# Fitting a Minibinder to an Acidic, Partly Hydrophobic Site

A surface that mixes carboxylates with bulky nonpolar groups asks two things of a binder: cover the greasy side chains, and leave the charges either paired or in water. The C-terminal region of the bacterial UPF0260 protein BCS42_05685 posed this problem.

Target sequence: MNFWKTKTLPEMTTQEWESLCDGCAKCCLHKLEDEDTGNIYFTSIACRLIDLTSCRCTRYAERTQIIPDCLDLRQLETSQYHWLPVTCAYRLVHEGKELPMWHPLVSKNTASVEASGISIRSYARKELESDDIDDLEDFIIEWLE

Starting minibinder, 65 residues: SEEARRRIYREILERRGVEFEGLEMIFVEREGDRYFLTVRRDGEMRSFELSEEELRRMRRELLRQ

Computed backbone of the complex, before any changes:
């Protein structure tokens, strides 16, 4: 039985909850909010803590202390889910939507994420610790089909 | 806005003979003081250096929105 269709996020076991992450790392991209509309725009500039080879945070346990804007997926409030990418399984489940066909739980193939070009590995650039990125709006990504 | 960005990107790419339809993603990259418009099609990236005029147009249109 497909647990992501029958359980809410709080009802999931740790193992089930961890399996929802597709490893794309889009949530580690720097984002901008349009103050008038509330729309969230993602940029190609990734958090300085990300390892773009593995697409994993290098300081996971400390990430919210080091990066104040980092989302803690275990403790998200309802108002924070729209800050997640539209392809994120945690957002999709929260919104009652289906997982995409390339998601490892659906495809039964952990390589399907990279094959579908979802991961930031191929396009993101990591923010350097000493960098001040003043023109972040220049780097907004347009995801097309 | 999303529509404004796509319109400007389309103009820049079409001037260079790049078809907008079928692109998977579009974003800007910076290398030093040089800026590039990068696109992905069929999993492959291509980059085109932006002129100062094109960069000014992009920024002006984005600010208007």
């Amino acid at each position: 039985m497909n647990f992501w269709k029958t359980k809410t996020l709080p009802e999931m076991t740790t193992q089930e909850w961890e399996s929802l992450c597709d490893g794309c790392a889009k949530c580690c991209l720097h984002k901008l909010e349009d103050e008038d509309t509330g729309n969230i725009y993602f940029t190609s500039i990734a958090c300085r803590l990300i390892d773009l080879t593995s697409c994993r945070c290098t300081r996971y346990a400390e990430r919210t202390q080091i990066i104040p804007d980092c989302l803690d997926l275990r403790q998200l409030e309802t108002s924070q889910y729209h800050w997640l990418p539209v392809t994120c399984a945690y957002r999709l489940v929260h919104e009652g939507k289906e997982l995409p066909m390339w998601h490892p739980l659906v495809s039964k193939n952990t390589a399907s994420v990279e094959a579908s070009g979802i991961s930031i590995r191929s396009y993101a650039r990591k923010e350097l610790e000493s960098d001040d990125i003043d023109d972040l709006e220049d780097f907004i990504i347009e995801w097309l089909e | 806005s999303e529509e404004a960005r796509r319109r400007i990107y389309r103009e820049i790419l079409e001037r260079r003979g790049v078809e907008f339809e079928g692109l998977e993603m579009i974003f800007v990259e910076r290398e030093g003081d040089r800026y590039f418009l990068t696109v992905r099609r069929d999993g492959e990236m291509r980059s085109f250096e932006l002129s100062e005029e094109e960069l000014r147009r992009m920024r002006r249109e984005l600010l208007r929105q």

Every structure and binding effect described here was computed rather than measured.

In the starting model, the binder's first strand formed backbone hydrogen bonds with target Glu142 and Leu144, while its side chains rested against the target's Tyr123, Phe139, Ile141, Trp143 and Leu144. The binder's helices offered arginines to target Glu142 and Asp138. Each round swapped binder residues in the current lead, meaning the best design so far, and was judged against it.

## 1. Phenylalanine 27 to valine

Swapping phenylalanine 27 to valine was predicted to be tolerated, but did not displace the lead. The smaller first-strand residue kept target Ile141 and lost Tyr123. New contacts, including a backbone hydrogen bond from binder Val28 to target Ile140, may have compensated.

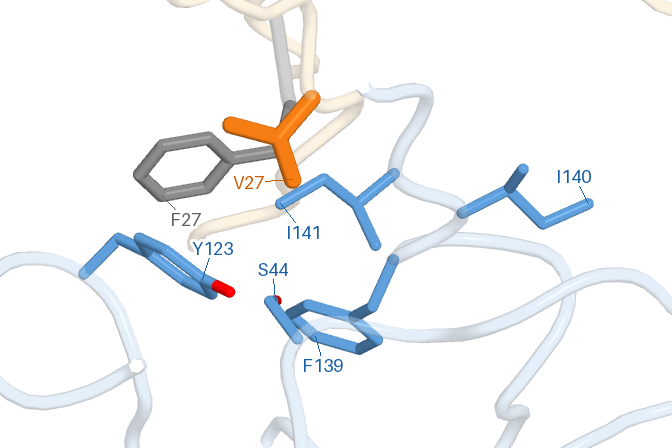
Phenylalanine 27 (gray) to valine (orange), with target Ser44, Tyr123, Phe139, Ile140 and Ile141 in blue. These views use one predicted model apiece and draw its polar contacts as dashes; the discussion ignores those that don't recur across predictions.

## 2. Leucine 23 to valine and isoleucine 26 to valine

Together, leucine 23 to valine and isoleucine 26 to valine ranked lower. Loop residue 23 engaged target Leu144 more fully, but strand residue 26 lost that contact, keeping only its backbone bond to target Glu142. This may have been a poor trade, though neither swap was tested alone.

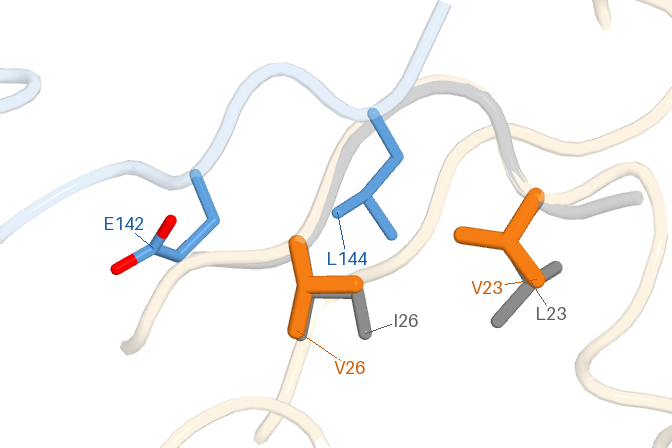
Leucine 23 and isoleucine 26 to valine, near target Glu142 and Leu144.

## 3. Glutamate 2 to methionine

Glutamate 2 to methionine brought a predicted gain and became the current lead. In the first helix, the glutamate had sat near the similarly negative target Glu142. Methionine instead lay against target Tyr41, Ile140 and Glu142. Less repulsion and added packing probably outweighed the contacts lost by binder Arg5 and Arg6, including Arg5's salt bridge.

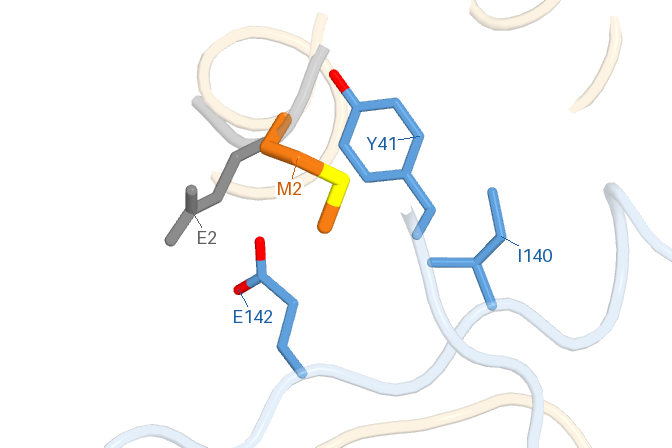
Glutamate 2 to methionine, beside target Tyr41, Ile140 and Glu142.

## 4. Methionine 25 to leucine

Changing methionine 25 to leucine was predicted to be severely damaging. The first-strand methionine had nestled against target Tyr123 and Trp143, whereas the variant could not be placed reliably. A flexible thioether may fit these aromatic rings in a way that branched leucine cannot.

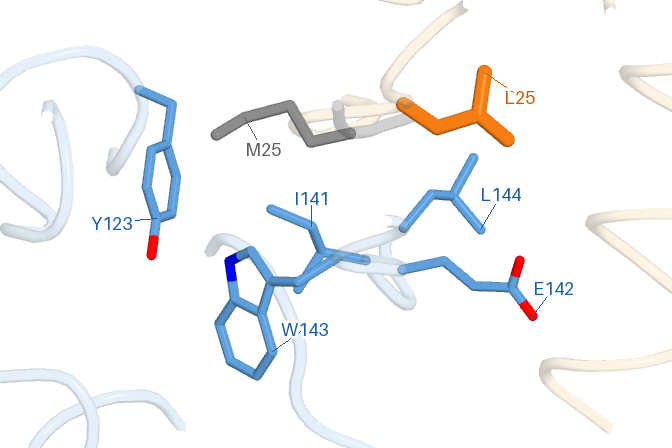
Methionine 25 to leucine, overlaid on the earlier pose near target Tyr123 and Trp143.

## 5. Arginine 30 to isoleucine

The swap of arginine 30 to isoleucine underperformed in silico. This first-strand position still touched target Phe139 but gave up a salt bridge to target Asp131. The charge pair apparently mattered more than the new packing by binder Tyr9 and Met45.

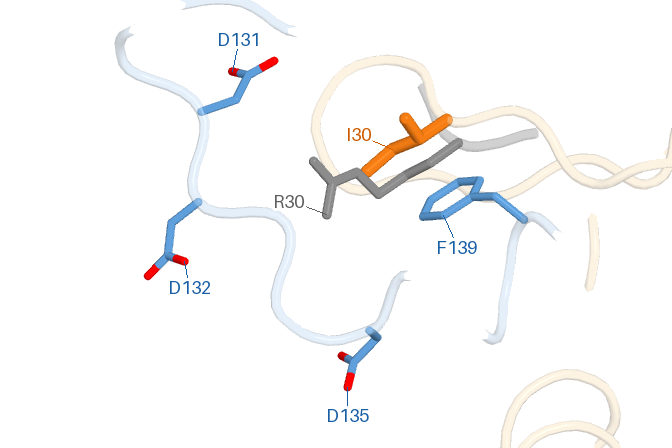
Arginine 30 to isoleucine, with target Asp131, Asp132, Asp135 and Phe139.

## 6. Methionine 25 to glycine

A large predicted loss followed from methionine 25 to glycine, and no dependable binding mode emerged. Glycine left no side chain to offer target Tyr123 and Trp143, and its flexibility may also have loosened the strand.

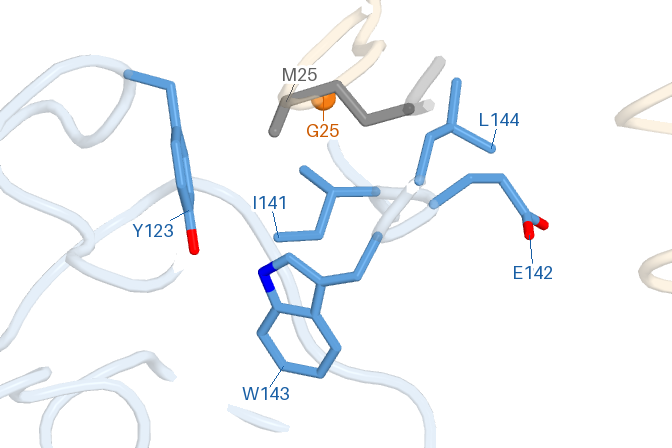
Methionine 25 to glycine, near target Tyr123 and Trp143.

## 7. Isoleucine 8 to valine and methionine 25 to leucine

Combining isoleucine 8 to valine with methionine 25 to leucine ranked far lower, leaving the binder's placement uncertain. Ile8, in the first helix, had made no consistent target contact. The leucine, which replaced the partner of target Tyr123 and Trp143, had produced such a loss by itself and was the likely cause.

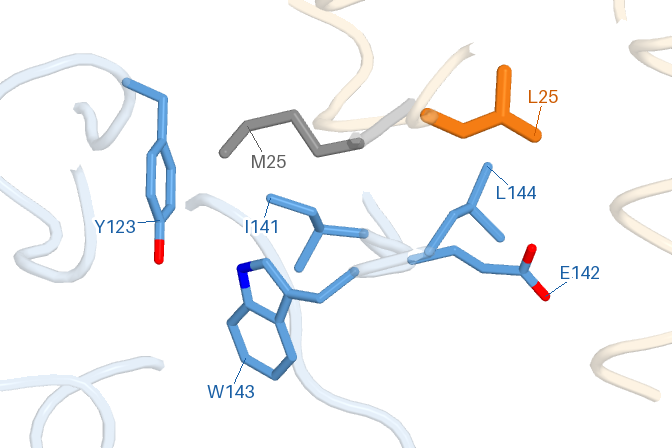
Methionine 25 to leucine, superimposed on the earlier pose beside target Tyr123 and Trp143.

## 8. Glutamate 29 to aspartate and leucine 62 to methionine

Glutamate 29 to aspartate plus leucine 62 to methionine outperformed the current lead in silico, and both were carried forward. The shorter acid on the first strand preserved the salt bridge to target Arg125, and residue 62, in the terminal loop, stayed against target Glu137. Binder Arg5 gained a hydrogen bond to the backbone of target Asp138. These contacts neither clearly explained the gain nor singled out one swap.

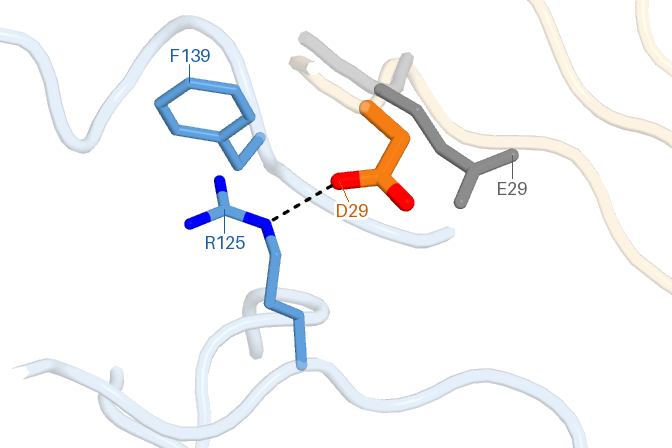
Glutamate 29 to aspartate, with target Arg125 and Phe139.

## 9. Valine 28 to tyrosine and arginine 59 to lysine

Pairing valine 28 to tyrosine with arginine 59 to lysine gave a large predicted loss and no trustworthy complex. First-strand Val28 had only grazed target Ser44 and residues 138 to 140, while Arg59, in the second helix, had formed a salt bridge with target Asp138. Crowding by the ring, lysine's shorter reach, or both could have been responsible.

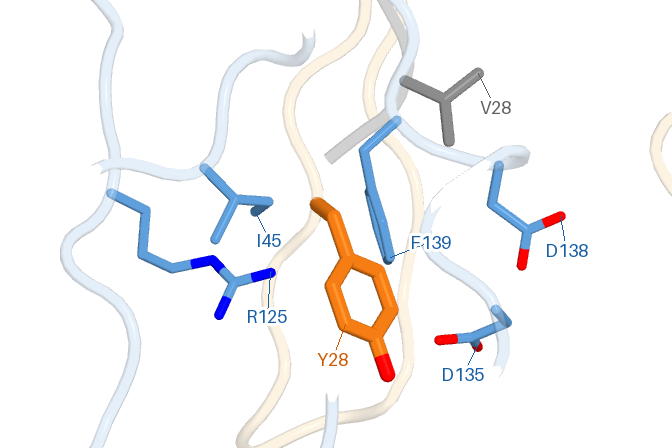
Valine 28 to tyrosine, overlaid on the earlier pose near target Ile45, Arg125, Asp135, Asp138 and Phe139.

## 10. Methionine 25 to leucine

On the updated lead, methionine 25 to leucine again ranked far lower. Without methionine against target Tyr123 and Trp143, the bound arrangement was unresolved. The swaps at binder positions 29 and 62 had evidently not eased this dependence.

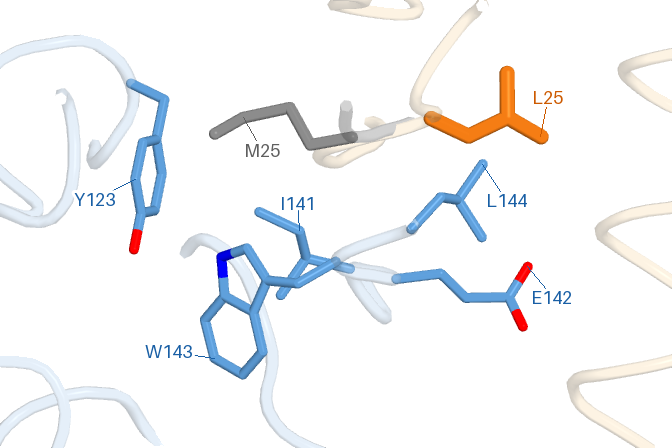
Methionine 25 to leucine, placed on the earlier pose with target Tyr123 and Trp143.

## 11. Phenylalanine 27 to tyrosine and valine 28 to methionine

Phenylalanine 27 to tyrosine with valine 28 to methionine was predicted to be damaging. Tyrosine kept the ring's contacts and added a hydrogen bond to the backbone of target Tyr123. Methionine reached target Asp138, but binder Arg5 and Arg59 lost contacts there, and binder Tyr35 left target Phe139. The new interactions may have displaced more useful ones.

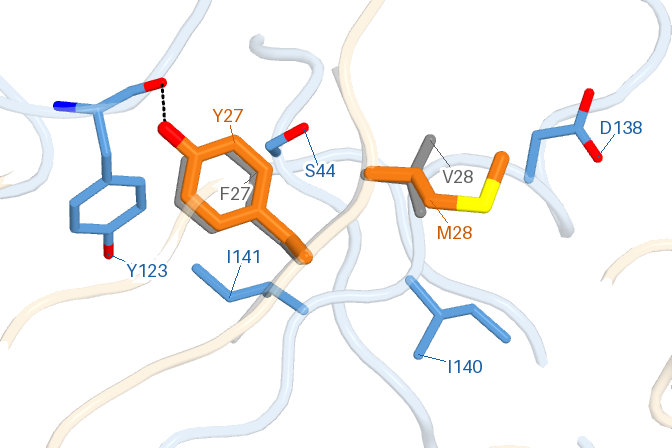
Phenylalanine 27 to tyrosine and valine 28 to methionine, near target Ser44, Tyr123, Asp138 and Ile141.

## 12. Arginine 6 to leucine

Changing arginine 6 to leucine led to a predicted loss. This first-helix residue traded its salt bridge with target Glu142 for packing against Glu142 and Leu144. Although binder Arg5 took over the charge pairing, binder Met2 lost target Tyr41 and Ile140, so part of the cost may have been indirect.

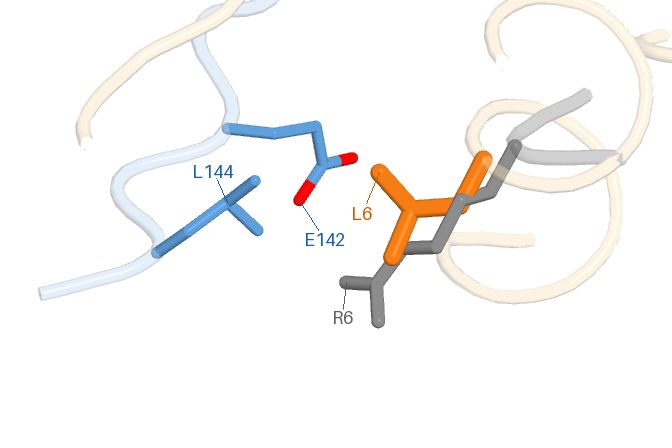
Arginine 6 to leucine, beside target Glu142 and Leu144.

## 13. Methionine 25 to aspartate

Methionine 25 to aspartate underperformed badly in silico, yielding no credible docked structure. A short, charged side chain is costly to strip of water, which probably made it a poor substitute against the rings of target Tyr123 and Trp143.

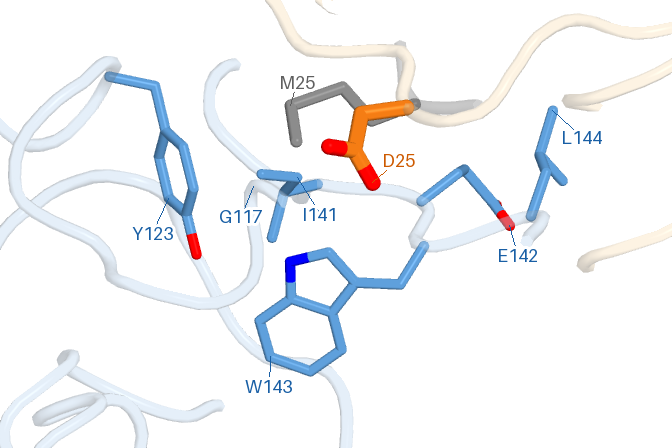
Methionine 25 to aspartate, with target Gly117, Tyr123 and Trp143.

## 14. Glutamate 14 to arginine

Swapping glutamate 14 to arginine was predicted to be advantageous, and the variant became the current lead. Neither side chain on the first helix consistently touched the target, so contacts did not explain the result. A more positive binder might have suited the acidic site at longer range.

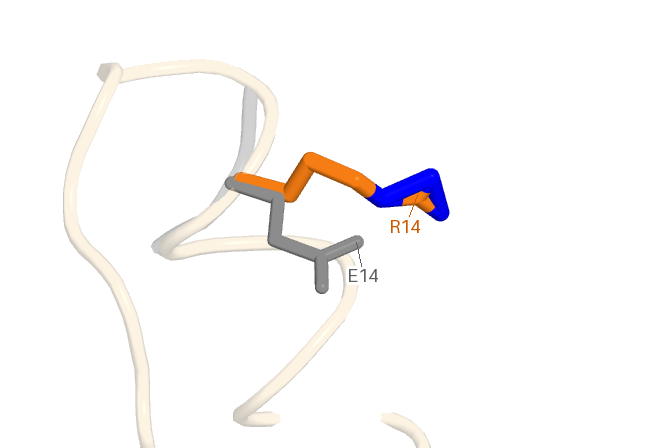
Glutamate 14 to arginine, with no target residue close enough to draw.

## 15. Glutamate 44 to valine

Glutamate 44 to valine left the ranking essentially unchanged and was not kept. This third-strand position had no lasting contact with the target before or after. Removing a negative charge was therefore not a general route to a predicted gain.

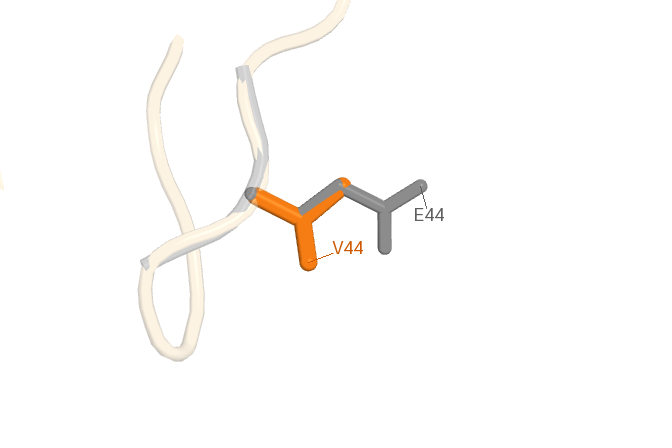
Glutamate 44 to valine, with no target residue near enough to show.

## 16. Methionine 25 to leucine

With binder Arg14 in place, methionine 25 to leucine still produced a large predicted loss. The modelled fit against target Tyr123 and Trp143 gave way to an uncertain placement, again suggesting that hydrophobicity without the matching shape was insufficient.

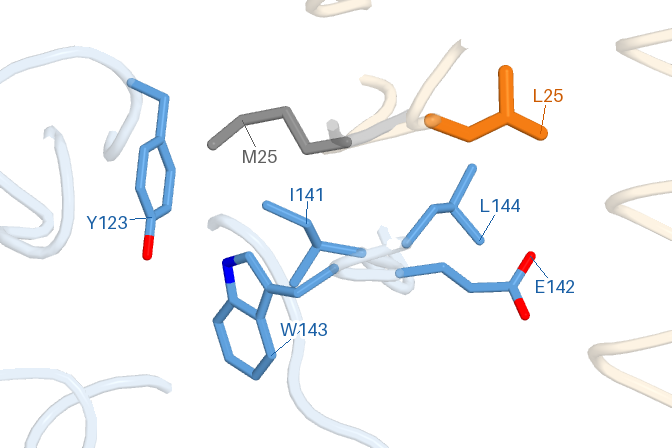
Methionine 25 to leucine, mapped onto the earlier pose near target Tyr123 and Trp143.

## 17. Phenylalanine 27 to arginine

The swap of phenylalanine 27 to arginine ranked far lower. Arginine still touched target Tyr123 and Ile141 but lost Ser44, and binder Arg5 lost its hydrogen bonds to the target backbone. Since the smaller valine had been tolerated, the likelier problem was a charge placed among nonpolar neighbours.

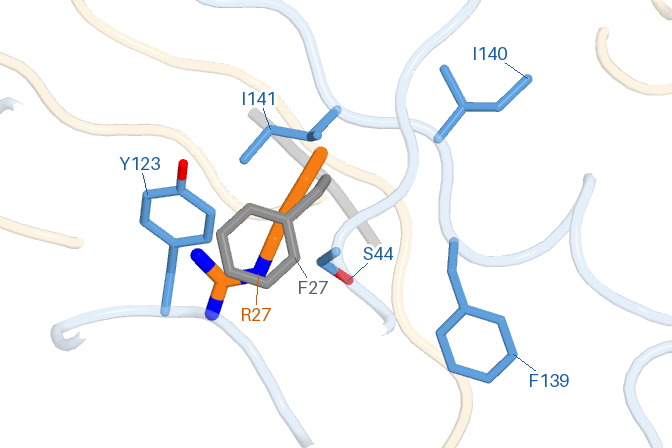
Phenylalanine 27 to arginine, with target Ser44, Tyr123 and Ile141.

## 18. Phenylalanine 27 to tyrosine

By itself, phenylalanine 27 to tyrosine was predicted to be tolerated, and the lead kept phenylalanine. Both rings rested against target Ser44, Tyr123 and Ile141. This pointed to methionine 28 as the liability in round 11, although the lead had since changed at position 14.

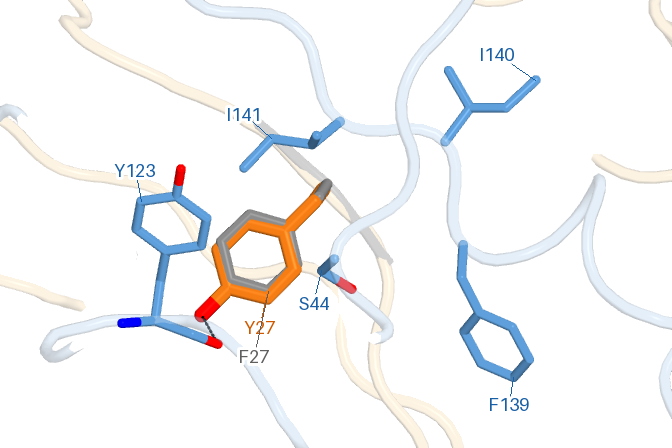
Phenylalanine 27 to tyrosine, beside target Ser44, Tyr123 and Ile141.

## 19. Arginine 59 to tyrosine

Arginine 59 to tyrosine underperformed in silico. The salt bridge and packing with target Asp138 disappeared, and tyrosine found no regular partner. Binder Met62 and Leu63 also lost target Glu137 and Tyr41, respectively, suggesting that arginine had helped hold this end of the binder in place.

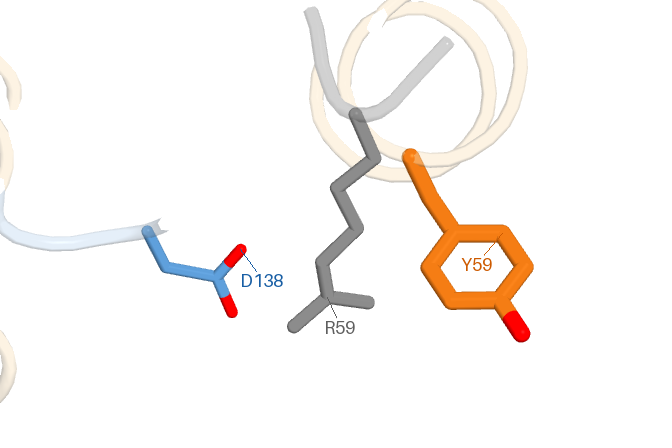
Arginine 59 to tyrosine, near target Asp138.

## The final design

The best design came from round 14 and ranked far higher than the start, with a confidently predicted interface. It carried glutamate 2 to methionine, glutamate 14 to arginine, glutamate 29 to aspartate and leucine 62 to methionine.

Final sequence: SMEARRRIYREILRRRGVEFEGLEMIFVDREGDRYFLTVRRDGEMRSFELSEEELRRMRREMLRQ

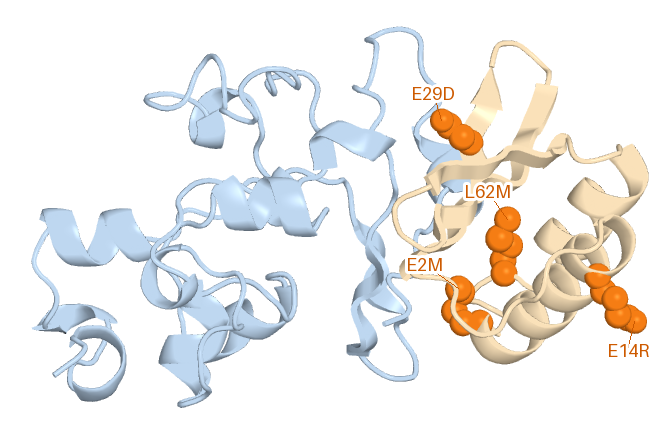
The final complex, with the target pale blue, the binder pale orange and the changed side chains as orange spheres.

## What this target wanted from a binder

The predictions favored a strand whose residues 24 and 26 bonded to the backbone of target Leu144 and Glu142. Its most demanding position was Met25, against target Tyr123 and Trp143, where leucine, glycine and aspartate all brought large predicted losses. Binder position 27 accepted phenylalanine, tyrosine or valine beside target Ile141, but not arginine. Paired swaps suggested, less firmly, keeping isoleucine at 26 and avoiding bulk at 28.

Around that strand, the models favored complementary charge: binder Arg6 facing target Glu142, Arg30 facing target Asp131 or Asp135, and Arg59 facing target Asp138, with an acid retained at 29 opposite target Arg125. They preferred methionine to glutamate at binder position 2, beside target Tyr41, Ile140 and Glu142, and arginine to glutamate at 14, outside the contact surface. Adding a hydrophobic side chain was predicted to help where it replaced a repelling charge, and to hurt where it replaced a salt bridge.